Client: An isoleucine on a target helix sits in the middle of my site. The target is a thioredoxin-like fold domain-containing protein from Salipaludibacillus.

Target sequence: MDVKIYINSTINSKLFEKRVSDVMDQLGLQAEFISVDHSKASSQHPFYTPALYIDGNLISSGKVLSKEEILKCFL

Starting minibinder, 80 residues: SLSPADRAEIEGLRARAERLLRIAVRLLRRAGRHSAADDYQEYYDVGVTVLRSAKPSEAPDLKAEFRQFIQRLRREIAAN

Predicted complex (target, then binder):
């Protein structure tokens, strides 16, 4: 299972990072946290930060999911 | 580190957010909505942490985020 989180230094990104980290610890999984210097979607990166990718699929973009919503992504 | 002007502006926003947060959290907890109160508190706590280490390039996003948070808190208070 390949879990990637794209974040920047905004409050939204840091909150999402914390919540994803908590869920990953709960599930015994690991995620790769990738720092980016943008917040908006473009042709080069078709996502808004924070973004969640699972197995190469964009699951969430530009949203700060709750821990419950993040958990559901793995069920 | 933030310019003195940006730091003063963002600190003003932070202080306003803190005052509104205290009101919103009190109202939410009296209504039994503890999870919602915890979510607002968590956002604020993370925001304070981000502000402590903020770089000049991050100032516009931080201002926008605190302003939006203030708007969310005002809507929460108005709904109760």
């Amino acid at each position: 299972m390949d879990v990637k989180i794209y974040i920047n230094s905004t409050i939204n990104s840091k909150l999402f990072e914390k919540r994803v980290s908590d869920v990953m610890d709960q599930l015994g999984l690991q995620a790769e946290f990738i720092s980016v210097d943008h917040s908006k979607a473009s042709s080069q990166h078709p996502f808004y930060t924070p973004a969640l990718y699972i197995d190469g699929n964009l699951i969430s973009s530009g949203k700060v999911l709750s821990k419950e919503e993040i958990l559901k992504c793995f069920l | 580190s933030l310019s003195p002007a940006d730091r003063a502006e963002i600190e003003g926003l932070r202080a306003r957010a803190e005052r509104l947060l205290r009101i919103a959290v009190r109202l939410l907890r009296r209504a039994g909505r503890h999870s919602a109160a915890d979510d607002y508190q968590e956002y604020y706590d993370v925001g304070v942490t981000v502000l402590r280490s903020a770089k000049p390039s991050e100032a516009p996003d931080l201002k926008a985020e605190f302003r939006q948070f203030i708007q969310r808190l005002r809507r929460e208070i108005a709904a109760n």

Consultant: That is target I11, flanked by binder helices 2 and 3. Target S9, T10 and N12 lie to one side, and K14, L15, K18 and R19 continue along its helix. All structures and outcomes here are computed predictions, plausible but unverified. Each step makes substitutions in the working design, the best binder so far.

Client: Binder D6 has no steady target contact, and G47 grazes target I11. Is D6E with G47A worth synthesizing for tighter binding?

Consultant: Probably not; predicted binding looks unchanged, so the start remains the working design. A47 rests against target I11 while binder V46 loses that contact, perhaps an even trade.

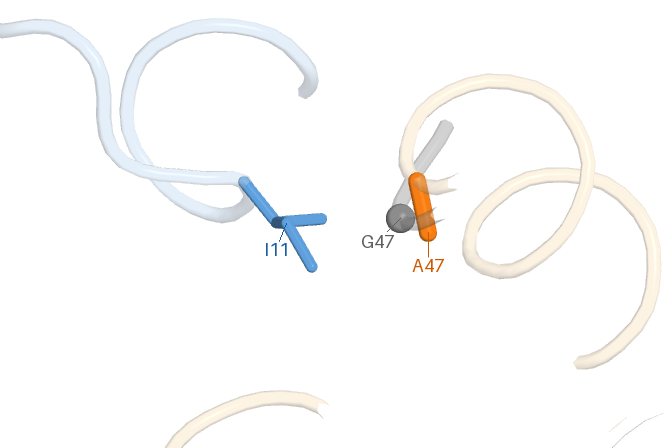
G47A beside target I11, with the old side chain gray, the new one orange and the target blue. The close-ups each come from a single predicted structure, whose polar contacts are dashed; the text counts only contacts that most of the models share.

Client: Binder E18 and T49 have no steady target contacts. Would E18R with T49L beat the working design?

Consultant: Probably not; they are predicted to be even, so neither is kept. The new side chains don't engage the target either.

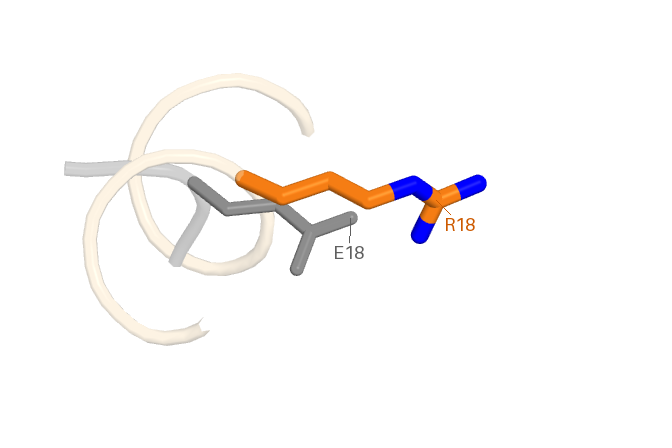
E18R, with no target residue close enough to draw.

Client: On helix 3, E58 hydrogen-bonds to target S9, and L62 touches target I11. Does E58K with L62M compromise recognition?

Consultant: Yes, predicted recognition suffers badly, and the pair is dropped. No reliable bound arrangement emerges. Reversing the charge beside target S9 may contribute, but the substitutions can't be separated.

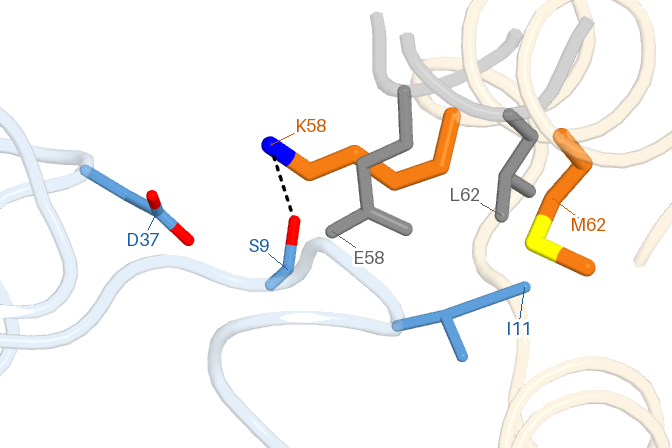
E58K and L62M with target S9, I11 and D37.

Client: Binder F66, like L62, lies against target I11. Does L62M with F66H reduce affinity?

Consultant: Yes, predicted affinity falls sharply. The binder's placement becomes uncertain, possibly because polar histidine and flexible methionine cover the isoleucine poorly.

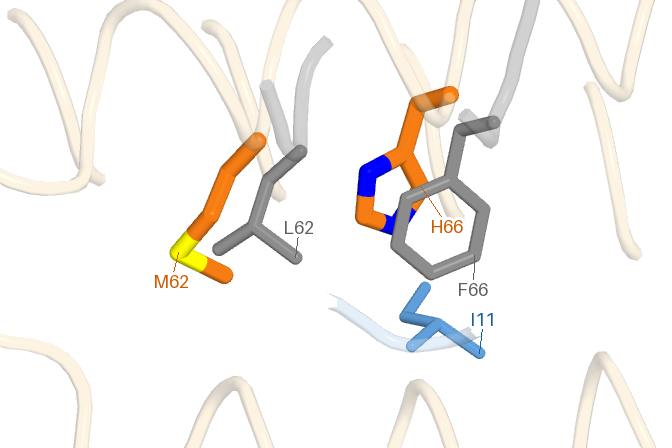
F66H and L62M around target I11.

Client: Binder E65 touches target T10 and I11 and hydrogen-bonds to the backbone of I11 and N12, while E58 bonds to target S9. Is E58Q with E65A worth making?

Consultant: No, it is predicted to bind worse. Q58 bonds to the target S9 backbone, but A65 only touches I11, and binder D61 and F66 lose their contacts. Glutamate suits the exposed backbone amides at the start of a helix, so those lost bonds probably matter.

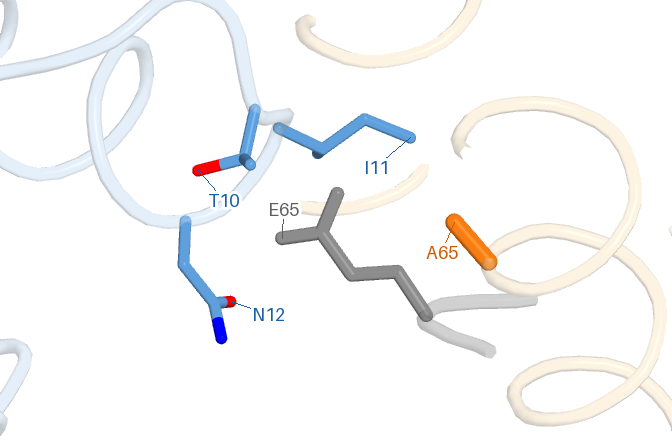
E65A with target T10, I11 and N12.

Client: Binder V50 meets target I11 and K14, and G47 brushes I11. Would G47D with V50F outdo the working design?

Consultant: Probably not; it is expected to fall far short. There is no dependable fit, perhaps because a charge and a bulky ring crowd the hydrophobic space around target I11.

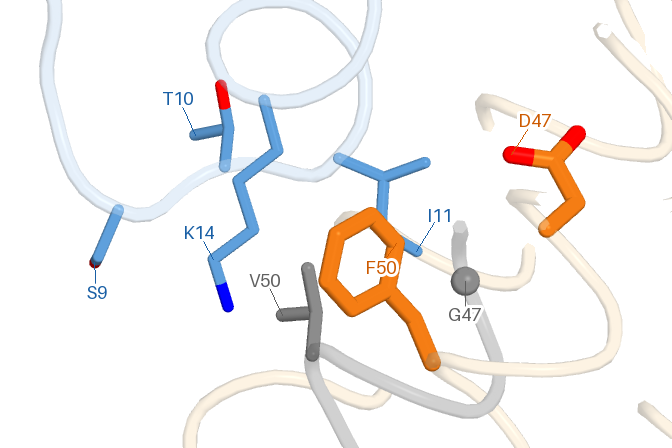
V50F and G47D with target S9, T10, I11 and K14.

Client: Binder Y43 covers target I11 and L15, and V50 meets target I11 and K14. Does Y43F with V50Y compromise recognition?

Consultant: Yes, modelled recognition is poorer. F43 keeps its partners, Y50 spreads onto target S9 and T10 and bonds to the S9 backbone, and binder E65 gains a bond to target N12. Binder D61 loses target T10, but the contacts don't readily explain the decline.

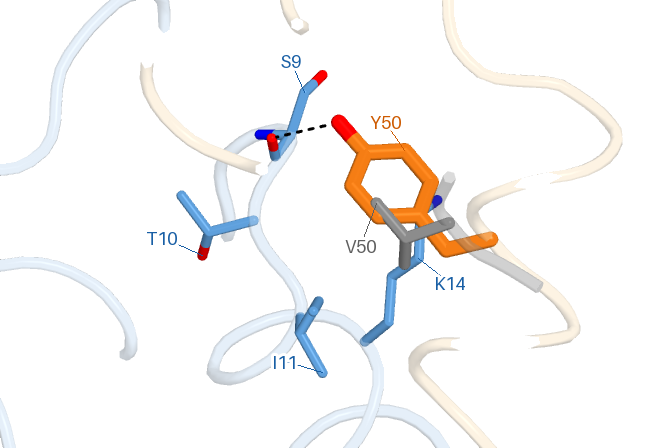
V50Y with target S9, T10, I11 and K14.

Client: Binder L62 touches target I11, and E65 holds the target backbone at I11 and N12. Does L62M with E65D reduce affinity?

Consultant: Yes, computed affinity decreases. D65 bonds only to target I11, and M62 makes no steady contact. Binder V50 also loses I11, and E58 its bond to target S9. Aspartate may be too short to serve both amides.

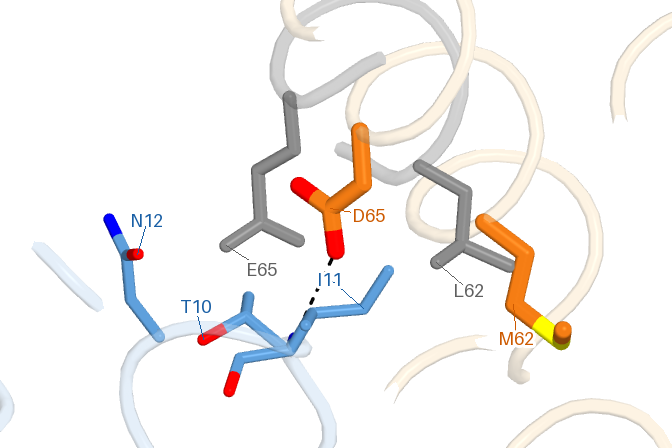
E65D and L62M with target T10, I11 and N12.

Client: Binder E42 lies on target L15 and forms salt bridges with K18 and R19, while E65 holds the target backbone. Is E42W with E65T worth synthesizing?

Consultant: No, predicted binding is far worse. The complex is poorly defined, plausibly because acidic anchors disappear at both ends of the site.

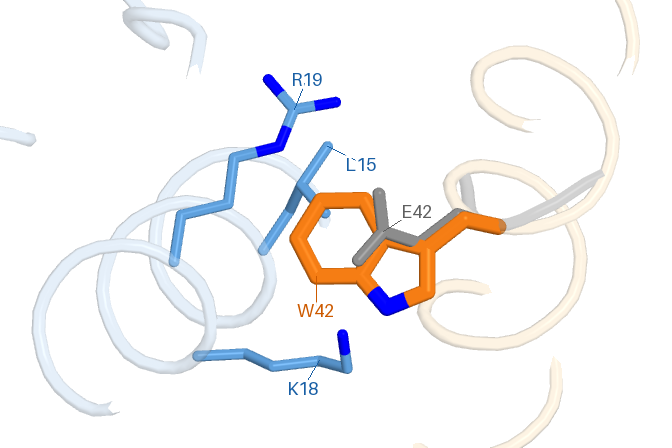
E42W laid onto the earlier design's pose, with target L15, K18 and R19.

Client: Binder D61 touches target T10, and E42 pairs with target K18 and R19. Would E42I with D61K beat the working design?

Consultant: Probably not; the prediction puts it far behind, with no trustworthy placement. Isoleucine cannot form salt bridges, and lysine adds positive charge facing an already basic site.

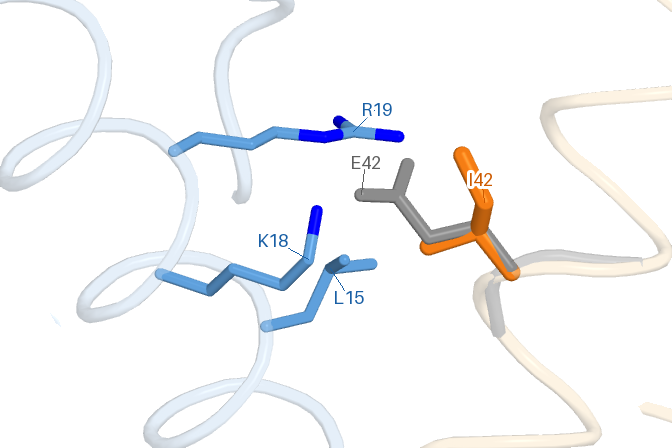
E42I laid onto the earlier design's pose, with target L15, K18 and R19.

Client: Binder D39 shares target R19 with E42, also through a salt bridge. Does D39S with E42M compromise recognition?

Consultant: Yes, severely, in the prediction. No clear binding mode remains, probably because target K18 and R19 lose their acidic partners.

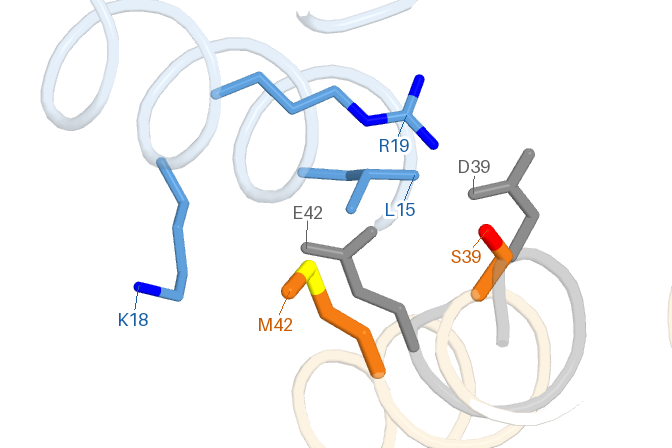
E42M and D39S with target L15, K18 and R19.

Client: Binder Y43 covers target I11 and L15, and E58 bonds to target S9. Does Y43N with E58R reduce affinity?

Consultant: Yes, expected affinity drops steeply, and the geometry is uncertain. Losing the ring over that hydrophobic pair, reversing a charge, or both could be responsible.

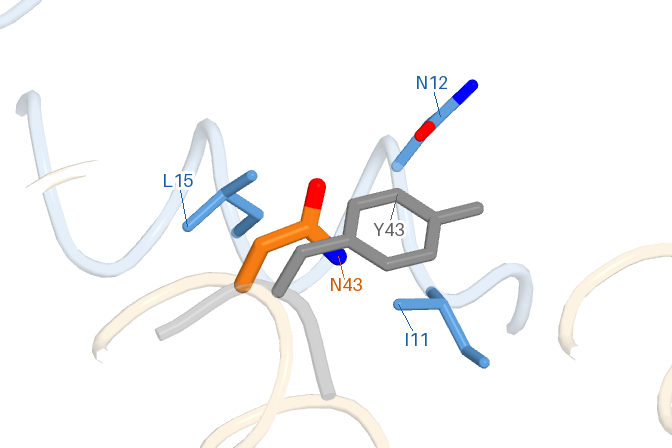
Y43N with target I11, N12 and L15.

Client: Binder G47 skims target I11, and E58 sits against target S9. Is G47N with E58K worth making?

Consultant: No, it is modelled to bind far worse, without a convincing fit. Every pair with a positive residue at binder position 58 fares badly, though polar asparagine beside target I11 could also hurt.

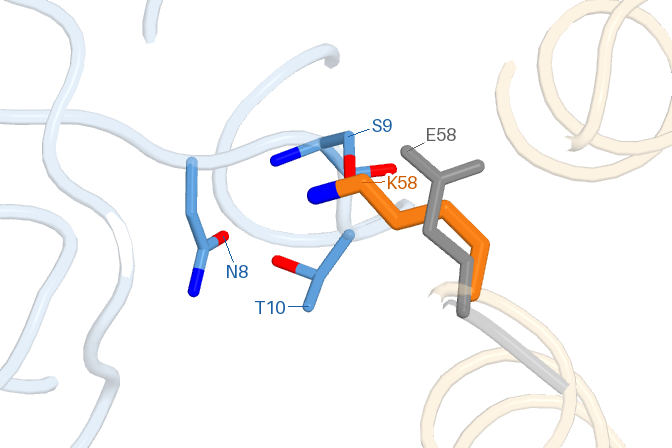
E58K laid onto the earlier design's pose, with target N8, S9 and T10.

Client: Binder E42 bridges target K18 and R19, and E65 bonds to the target backbone. Would E42D with E65L beat the working design?

Consultant: Probably not; it is predicted to trail by a wide margin, and its contacts can't be assigned. Aspartate keeps the charge with less reach, while leucine's side chain cannot hydrogen-bond. Either might be costly.

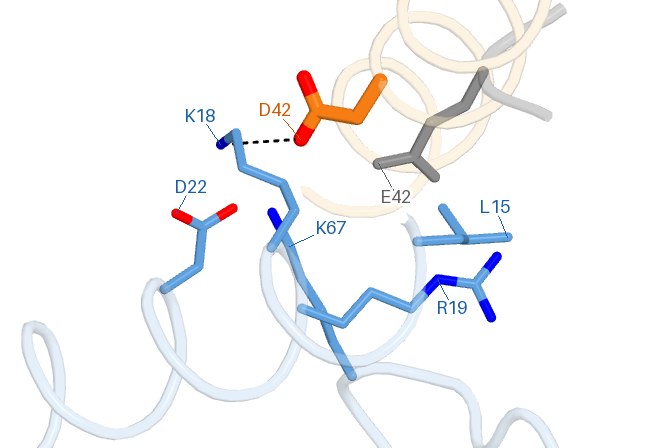
E42D with target L15, K18, R19 and D22.

Client: Binder D6 lacks a steady target partner, and V50 meets target I11 and K14. Does D6E with V50N compromise recognition?

Consultant: Yes, predicted recognition is much worse, with no settled position for the binder. D6E appears harmless alongside G47A, so the likelier cause is polar asparagine replacing a hydrophobic contact.

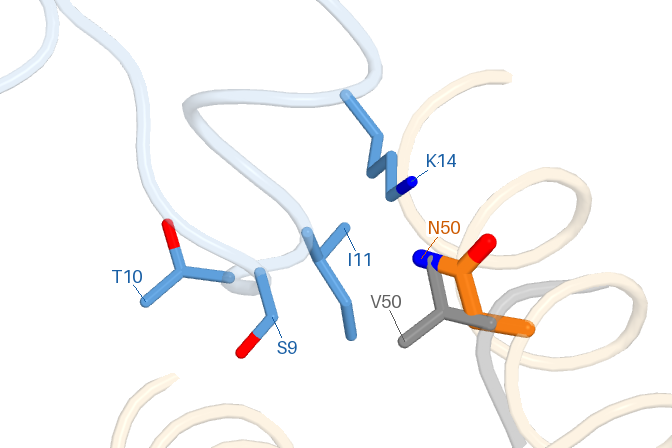
V50N with target S9, T10, I11 and K14.

Client: Binder V46 touches target I11, K14 and L15, and Y43 shares I11 and L15. Does Y43F with V46I reduce affinity?

Consultant: No, modelled affinity seems steady, and the start is still the working design. I46 keeps the same partners, F43 loses target L15, and binder E65 gains a bond to target N12. The tyrosine hydroxyl looks dispensable, which points toward V50Y in the earlier step with Y43F.

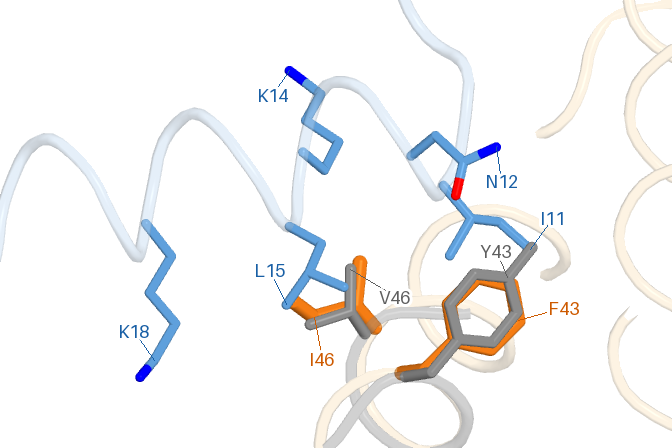
V46I and Y43F with target I11, N12, K14 and L15.

Client: Neither R16 on binder helix 1 nor T49 on helix 2 steadily touches the target. Is R16E with T49R worth synthesizing?

Consultant: Yes, likely worth it. Predicted binding is far better, and both enter the working design. Neither new residue has a steady target contact, so the interface doesn't explain the gain. A steadier fold or a more favorable charge distribution is only a guess.

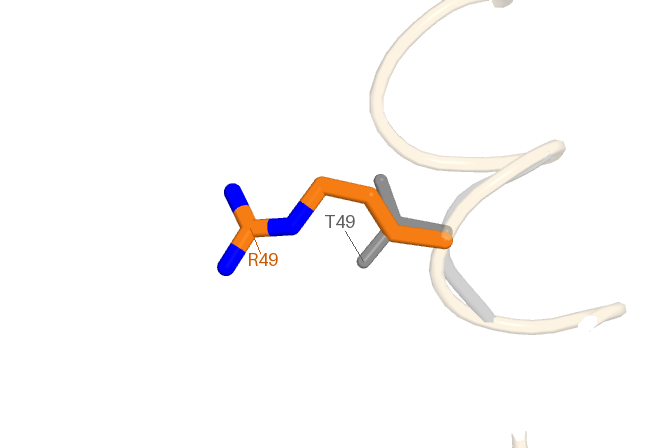
T49R, with no target residue close enough to draw.

Client: Binder A17 has no lasting target contact, and G47 grazes target I11. Would A17G with G47A beat this new working design?

Consultant: Most likely, yes; it is predicted to bind better, and both are kept. A47 settles against target I11, which binder V46 and L62 release. L62 takes over target T10 from binder D61, and E42 now also leans on target R19. The methyl may fill a small gap, but G47A brings no gain alongside D6E, so it can't take sole credit.

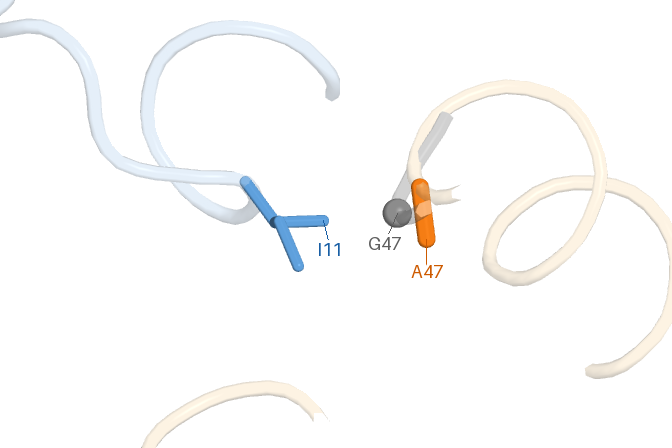
G47A beside target I11.

Client: Binder E42 now touches target L15 and pairs with K18 and R19, close to the like charge of target D22. Binder Y43 covers target I11 and L15. Does E42K with Y43H compromise recognition?

Consultant: Yes, predicted recognition deteriorates greatly, so neither is kept. No credible arrangement emerges. Lysine probably repels target K18 and R19, and histidine offers less hydrophobic cover.

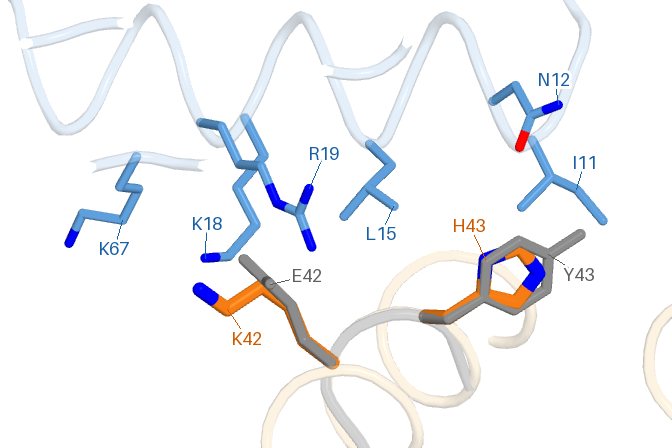
E42K and Y43H laid onto the earlier design's pose, with target I11, L15, K18 and R19.

Client: Which design comes out best?

Consultant: The one carrying R16E, A17G, G47A and T49R. It is predicted to bind far better than the start, with a confidently modelled interface.

Its sequence: SLSPADRAEIEGLRAEGERLLRIAVRLLRRAGRHSAADDYQEYYDVAVRVLRSAKPSEAPDLKAEFRQFIQRLRREIAAN

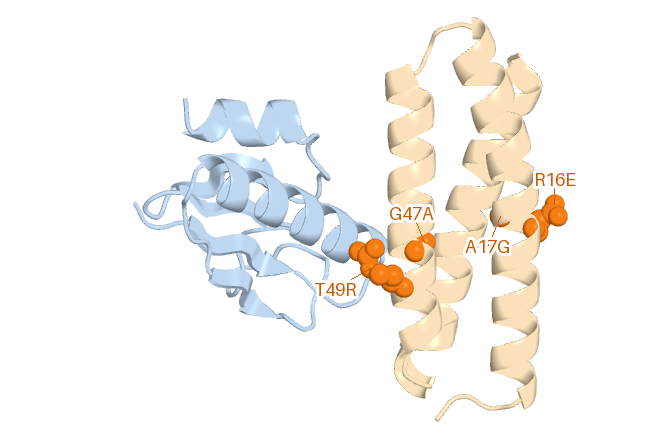
The whole final complex, with the target pale blue, the binder pale orange and side chains that differ from the start as orange spheres.

Client: So what does this target want from a binder?

Consultant: The predictions favor a hydrophobic center between acidic anchors. Binder Y43, A47, V50 and F66 surround target I11, while V46 covers target K14 and L15. That suggests aromatic rings at 43 and 66, a tiny residue at 47 and compact hydrophobic ones at 46 and 50. On one side, binder D39 pairs with target R19, and E42 with both K18 and R19. On the other, binder L62 touches target T10, and E65 has the length to bond to the target backbone at I11 and N12. Away from the interface, binder E16 and R49 are favored together, for unclear reasons.

The substitutions come in pairs, so individual blame is tentative. Still, the predictions argue against replacing glutamate at binder positions 42 or 65, even with aspartate, adding positive charge at 58 or 61, putting large rings at 50, or lining the pocket for target I11 with more polar side chains.